The target is a Helicobacter protein of the death-on-curing family, and the sequence used here may represent a single domain of it.

Target sequence: MFYLTLQEAIILHDEILEITQGLEGYSTERVGYLGSALENIQNDLYYPTLAEKCAHLMFACIKFHPFSDGNKRSSIYLAIHFLEANGVDTENFEKDFEDIVVFVAEDKVRKAELSEKIHRYTEK

The starting design, a minibinder of 67 residues: MARMERLAEETRRAGEEGNLERVRRLFRRFKILLRVLEREGVLTEEQRRHFERLAEEFERMQRELAQ

Here is the predicted structure of the unmutated complex.
Amino acid sequence: MFYLTLQEAIILHDEILEITQGLEGYSTERVGYLGSALENIQNDLYYPTLAEKCAHLMFACIKFHPFSDGNKRSSIYLAIHFLEANGVDTENFEKDFEDIVVFVAEDKVRKAELSEKIHRYTEK
Amino acid sequence: MARMERLAEETRRAGEEGNLERVRRLFRRFKILLRVLEREGVLTEEQRRHFERLAEEFERMQRELAQ
């Protein structure tokens, strides 16, 4: 199983912001919460499926606001990175998830619902 | 676009060192950034072809290192 480190997540985020001319950077305190999430999803007792691991990763990036800008966008591309590294085809992932990440940020969609959508996306 | 070129150079260098795991990680980031650029609609046709050719190079590199 492939897992992202916090440093890899920060690097990808900063690269995305650089190429789209966004505001780079992160909160030292809040980025620690993302780091904890990235470690915690490695525990199959609490996150037994790829979808639950990915949902928690995305949820942490959206809700804990580790970055100064682009947390919703980064949640999508961090998910793509994680899923692709674990053998999932992510064609159209951006389009399929662009609205739900906004709803998660607005507290209209819970983590369990995000996880279910990812699970259906990963079924083959 | 300088970021894409720097990442490609790092990927090529990792391949020259025979570091398959690093090539895989760097190339995955390269592909993700390319998806971002394509979605933003900011690539010229020439740039798109250039980065697609680089992606093909790195696919071959991965296969060769994996054997």

The site is built mostly from helices. It has a hydrophobic middle, formed by target residues L12, I16, I19, Y77 and I80, and an acidic border that includes E8, E15, E18, E84 and E94. The starting binder lays its second helix across this surface, while its first helix reaches the edge. Each trial makes an edit to the current lead, meaning the best design so far. All structures and binding changes here come from computational prediction, and none is measured.

Trial 1 is V36L, which is predicted to make the binder inferior to the current lead. The binder's V36, on the second helix, rests against target I16, I19 and Y77. Leucine keeps those neighbours and also reaches target T20, but binder R3 loses touch with target I19, and binder L33 with target I16. The longer side chain may be gaining its contact at the expense of the surrounding fit. Valine stays.

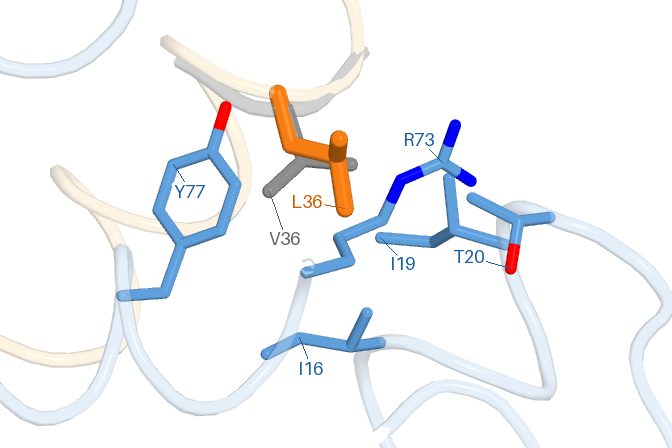
The V36L edit beside target I16, I19, T20 and Y77, with the old side chain in gray, the new one in orange and target residues in blue. Throughout, dashed lines are the polar contacts of just the one model drawn; the text follows the consensus of the predictions, so the two can differ.

Trial 2, R28T, strengthens predicted binding to the target. The arginine, also on the second helix, lies against target H81 and A85, whereas threonine touches only H81. Nearby, binder R25 gains a hydrogen bond to the backbone of target Y3 and settles against target E8, and binder R29 meets target I11. In exchange, binder R6 loses its salt bridge to target E18, and binder R3 and L33 part from target I19 and I16, respectively. A plausible reading is that the smaller residue lets this end of the helix seat better. R28T is carried forward.

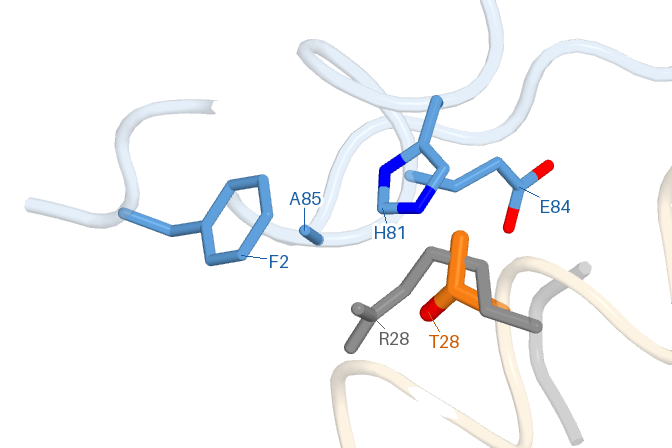
The R28T edit with target F2, H81, E84 and A85.

Trial 3 makes the edit V36I; the modelled binder now binds far less readily. In the current lead, valine touches target I19 and Y77, and isoleucine adds I16. Binder L33 also regains target I16, and binder E40 pairs with target R73, yet binder R29 no longer lies against target I11, L12 and E15. Both enlargements of V36 add contact locally and lose it elsewhere, which suggests that there is little spare room here.

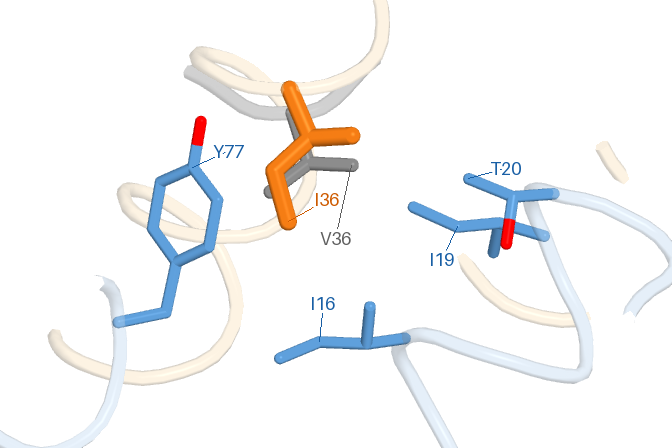
The V36I edit with target I16, I19, T20 and Y77.

In trial 4, computed binding strength for the R35H variant is lower than for the current lead. The binder's R35 extends from the second helix along target I80, forms salt bridges with target E84 and E94, and hydrogen bonds to target T90, including its backbone. Histidine offers only contact with target Y77 and a hydrogen bond to E94. Being shorter and mostly uncharged, it probably cannot replace arginine's reach and its spread of hydrogen bond donors.

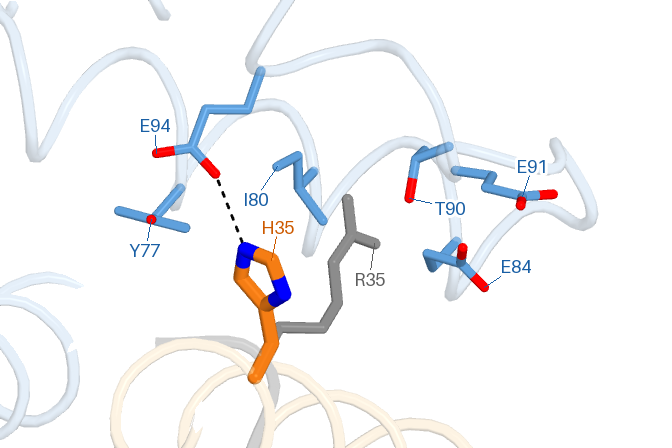
The R35H edit with target Y77, I80, E84, T90 and E94.

In trial 5, L33K is predicted to leave binding about where it is in the current lead. The leucine, on the second helix, touches target E15 and I19. Lysine keeps both, as its hydrocarbon stem allows, and adds a salt bridge to E15. Binder V36 gains target I16 and binder R39 hydrogen bonds to target Y77, while binder R3 and R29 lose packing against target E15 and L12, respectively. The gains and losses appear to cancel, and the edit is not kept.

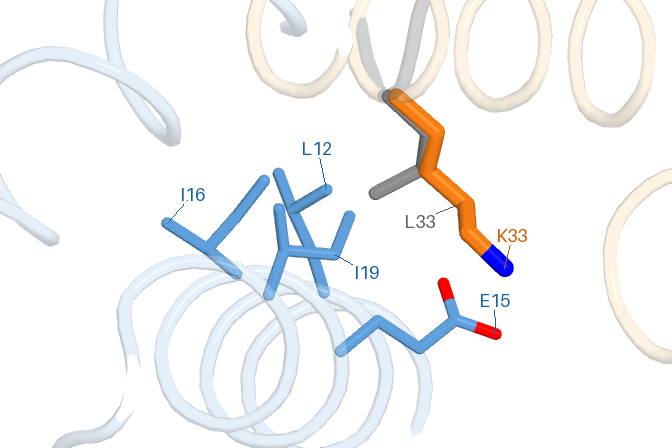
The L33K edit with target L12, E15, I16 and I19.

Trial 6 is L33R, which is expected to make the binder far inferior to the current lead. Arginine stays against target I19 but gives up leucine's contact with E15 and forms a salt bridge with target E18. Binder R3 also loses its packing against target E15, and binder R29 comes away from target I11 and L12. Since lysine is tolerated, positive charge alone is an unlikely cause. The broader arginine tip may instead disturb the binder's neighbouring arginines.

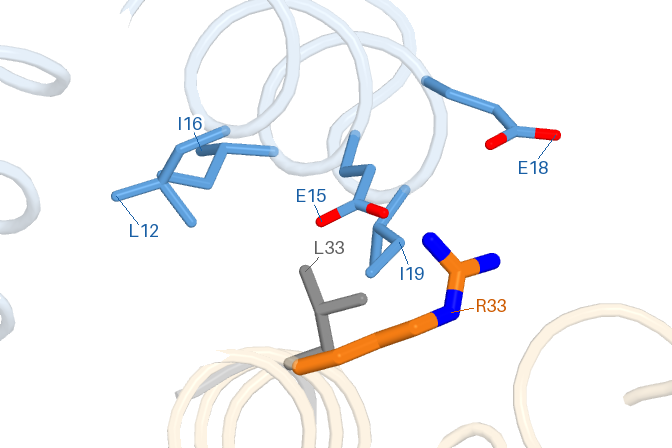
The L33R edit with target L12, E15, E18 and I19.

Trial 7, K31R, weakens modelled binding. From the second helix, the binder's K31 forms a salt bridge with target E84. Arginine finds no lasting partner on the target, and binder R29 loses packing against target L12 and E15. The charge is unchanged, so the pairing seems to depend on the length and shape of the side chain as well.

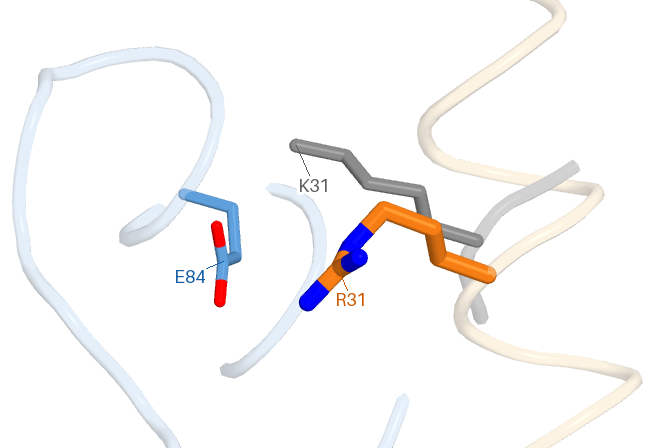
The K31R edit with target E84.

Trial 8 introduces R35E; the binder is now predicted to bind far less readily. Where the arginine engages target I80, E84, T90 and E94, the glutamate variant cannot be placed reliably on the target at all, so it has no contacts to interpret. Repulsion is a reasonable guess, since the edit would put a negative charge near target E84 and E94.

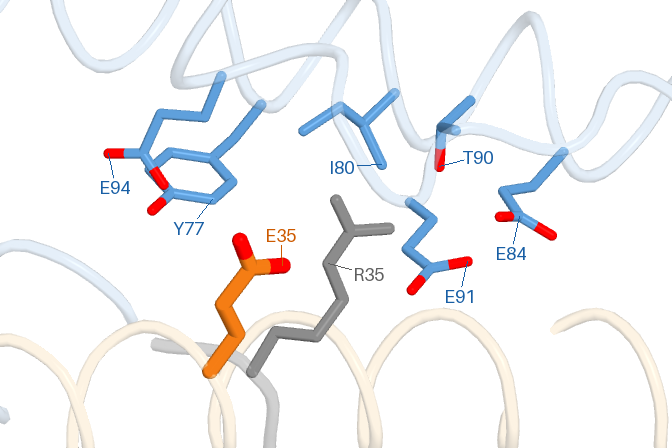
The R35E edit with target I80, E84, T90 and E94.

In trial 9, predicted binding strength for the R35A variant is far lower than for the current lead. Again no dependable binding arrangement emerges. Alanine cannot make arginine's salt bridges or its hydrogen bonds to target T90, but it brings no negative charge either. Losing those interactions therefore seems enough for a large penalty, even without repulsion. Histidine's milder loss fits this view, as it retains a link to target E94.

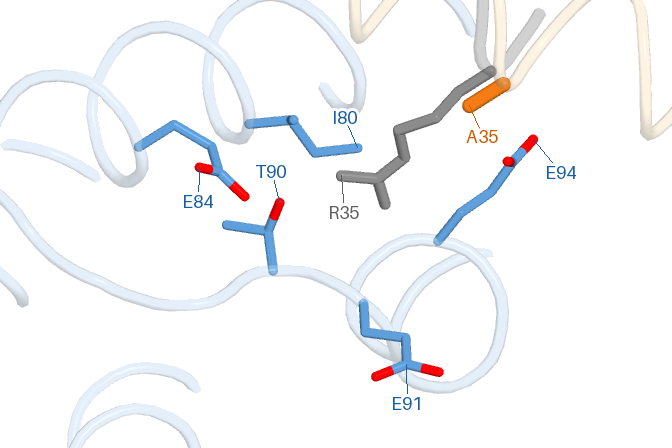
The R35A edit with target I80, E84, T90, E91 and E94.

In trial 10, R25N is predicted to give about as good a binder as the current lead. Early in the second helix, R25 lies against target F2 and E8, forms a salt bridge with E8 and hydrogen bonds to the backbone of target Y3. Asparagine keeps the packing and replaces those polar links with hydrogen bonds to target E8 and H81, while its backbone also bonds to H81. Binder V36 picks up target I16. One polar network apparently stands in for another, and the lead keeps R25.

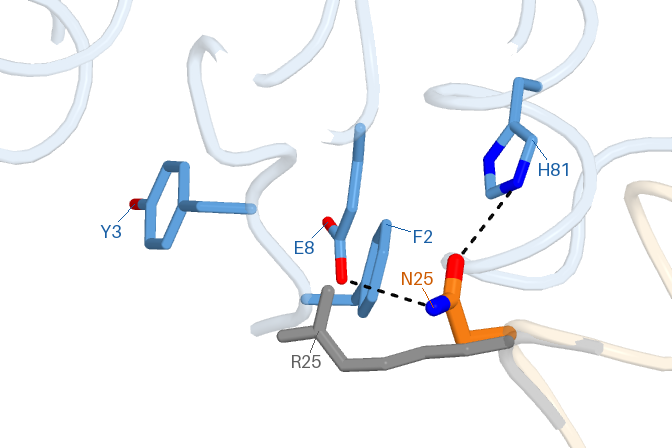
The R25N edit with target F2, Y3, E8 and H81.

Trial 11 is E21D, which makes the binder superior to the current lead in predicted binding. This position sits near the start of the second helix, and neither glutamate nor aspartate holds a consistent contact with the target in this comparison. The contacts do not explain the gain. E21D joins R28T in the current lead.

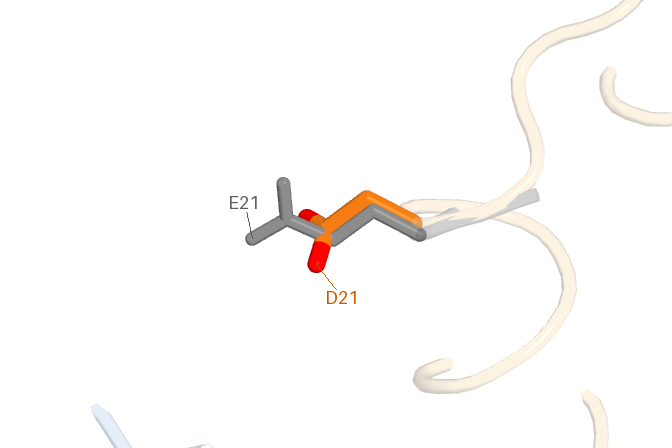
The E21D edit, with no target residue close enough to be drawn.

Trial 12, R24V, strengthens computed binding. The arginine, about a turn further along the helix, only grazes target A85. Valine nestles against both target F2 and A85, and further along, binder R39 gains a salt bridge to target E94. A compact hydrophobic side chain probably suits this nonpolar patch better than a long, flexible, charged one. The current lead becomes E21D+R24V+R28T.

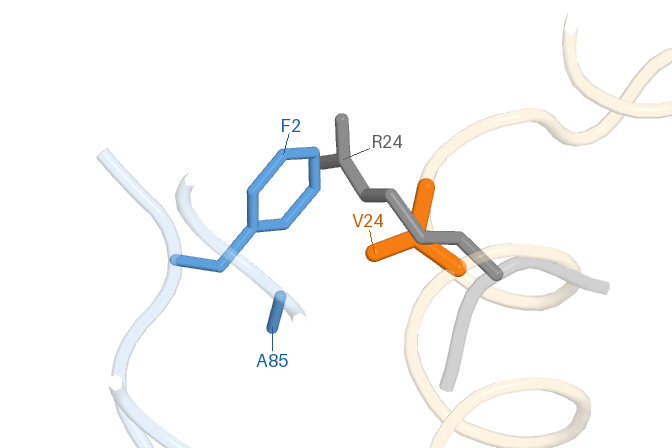
The R24V edit with target F2 and A85.

Trial 13 makes the edit I32F; the binder is now expected to bind far less readily. The binder's I32 sits at the centre of the interface, among target L12, Y77, I80 and H81. With phenylalanine there, the prediction gives no trustworthy placement of the binder. Both residues are hydrophobic, so the likely difficulty is fitting a large, rigid ring into a space that suits isoleucine.

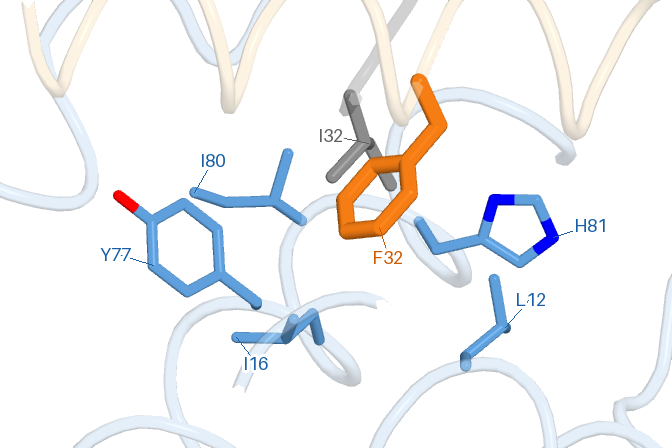
The I32F edit with target L12, I16, Y77, I80 and H81.

In trial 14, modelled binding strength for the E40A variant is far lower than for the current lead. The glutamate, late in the second helix, rests against target T20. The alanine turns up beside target F2 and A85, at the opposite end of the site, because the whole binder docks differently. E40 may help to set the binder's orientation, although its modest contact does not explain so large an effect.

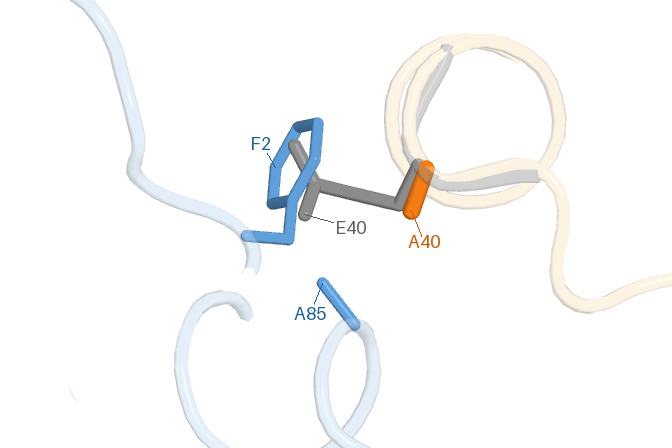
The E40A edit with target F2 and A85, the old binder laid onto the new pose.

In trial 15, L33N is predicted to leave binding essentially unchanged. In the current lead, leucine touches only target E15. Asparagine keeps that contact and adds a hydrogen bond to it, and binder R39 gains a hydrogen bond to target Y77. Taken with lysine, this suggests that the position need not be hydrophobic, though arginine shows that its tolerance has limits. Leucine stays.

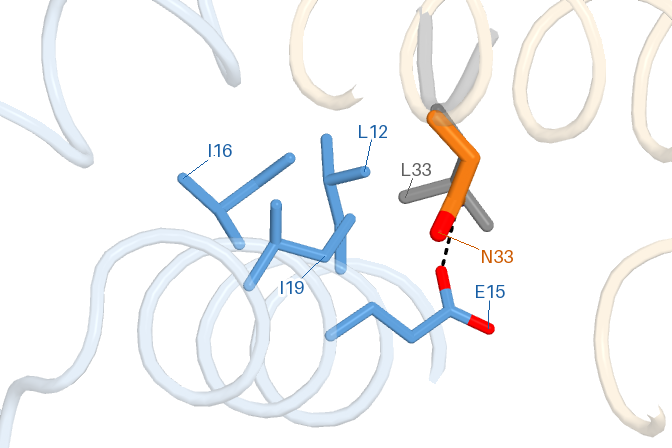
The L33N edit with target L12, E15, I16 and I19.

Trial 16 is K31Y, which is predicted to make the binder far inferior to the current lead. Tyrosine leans against target E84 but cannot reproduce lysine's salt bridge. Binder R35 takes up a salt bridge with target E84, while the backbone of binder R25 loses a hydrogen bond to target H81. Both replacements of K31 lose its ion pair and both fare worse, which points to that pairing as valuable. The bulky ring may add to the cost.

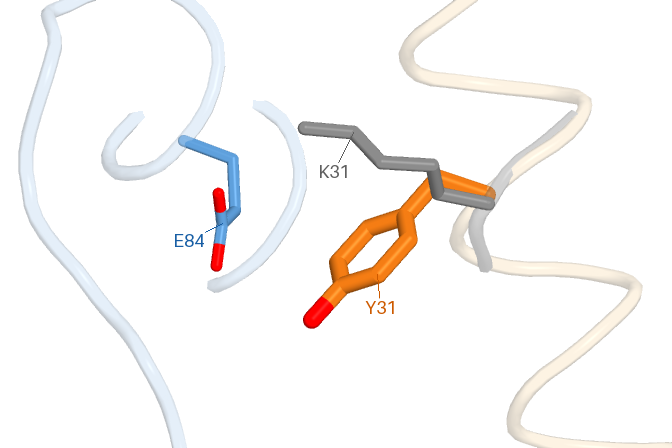
The K31Y edit with target E84.

Trial 17, N19D, leaves predicted binding about the same. The residue lies in the binder's loop leading into the second helix, and neither asparagine nor aspartate stays in contact with the target. An added negative charge seems to matter little here, and the edit is not kept.

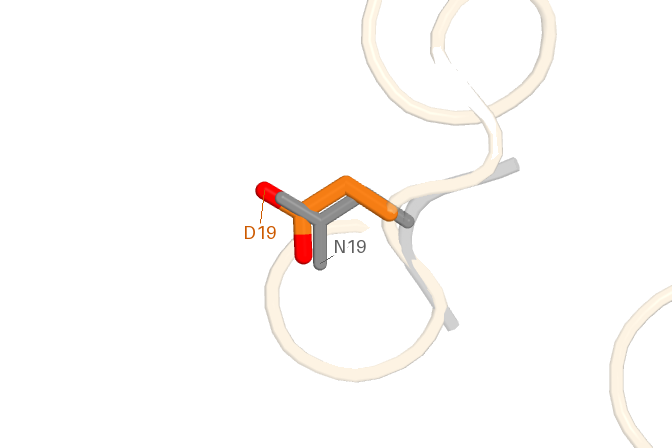
The N19D edit, with no target residue close enough to be drawn.

The best design overall is E21D+R24V+R28T. It is predicted to bind far better than the starting design, and its interface is modelled with confidence.

Final sequence: MARMERLAEETRRAGEEGNLDRVVRLFTRFKILLRVLEREGVLTEEQRRHFERLAEEFERMQRELAQ

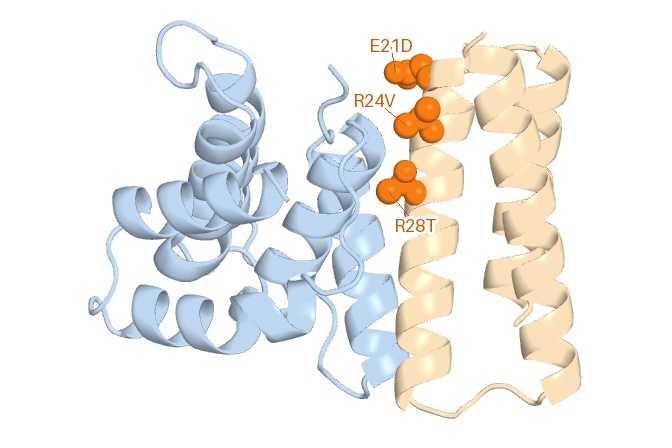
The whole final complex, with the target in pale blue, the binder in pale orange and the side chains that differ from the start as orange spheres.

For this target, the predictions favour a helix with closely sized hydrophobic residues along its middle: isoleucine at binder position 32, against target L12, Y77, I80 and H81, and valine at 36, against target I16, I19 and Y77. At the acidic border they favour arginine at binder position 35, reaching target T90 and E94, and lysine at 31, paired with target E84. Near target F2, H81 and A85, they prefer compact binder residues, valine at 24 and threonine at 28, to arginines. They also favour the binder's D21, which touches target F2 in the final complex, and its E40, beside target T20, though the reasons are less clear.

There is some latitude at binder position 25 for asparagine, at 33 for lysine or asparagine, and at 19 for aspartate. The predictions argue against enlarging binder residues 32 or 36, replacing R35 or K31, putting arginine at 33, or trimming E40 to alanine. An added contact or a conserved charge is no assurance of better predicted binding, and each side chain is best judged together with its effect on the rest of the interface.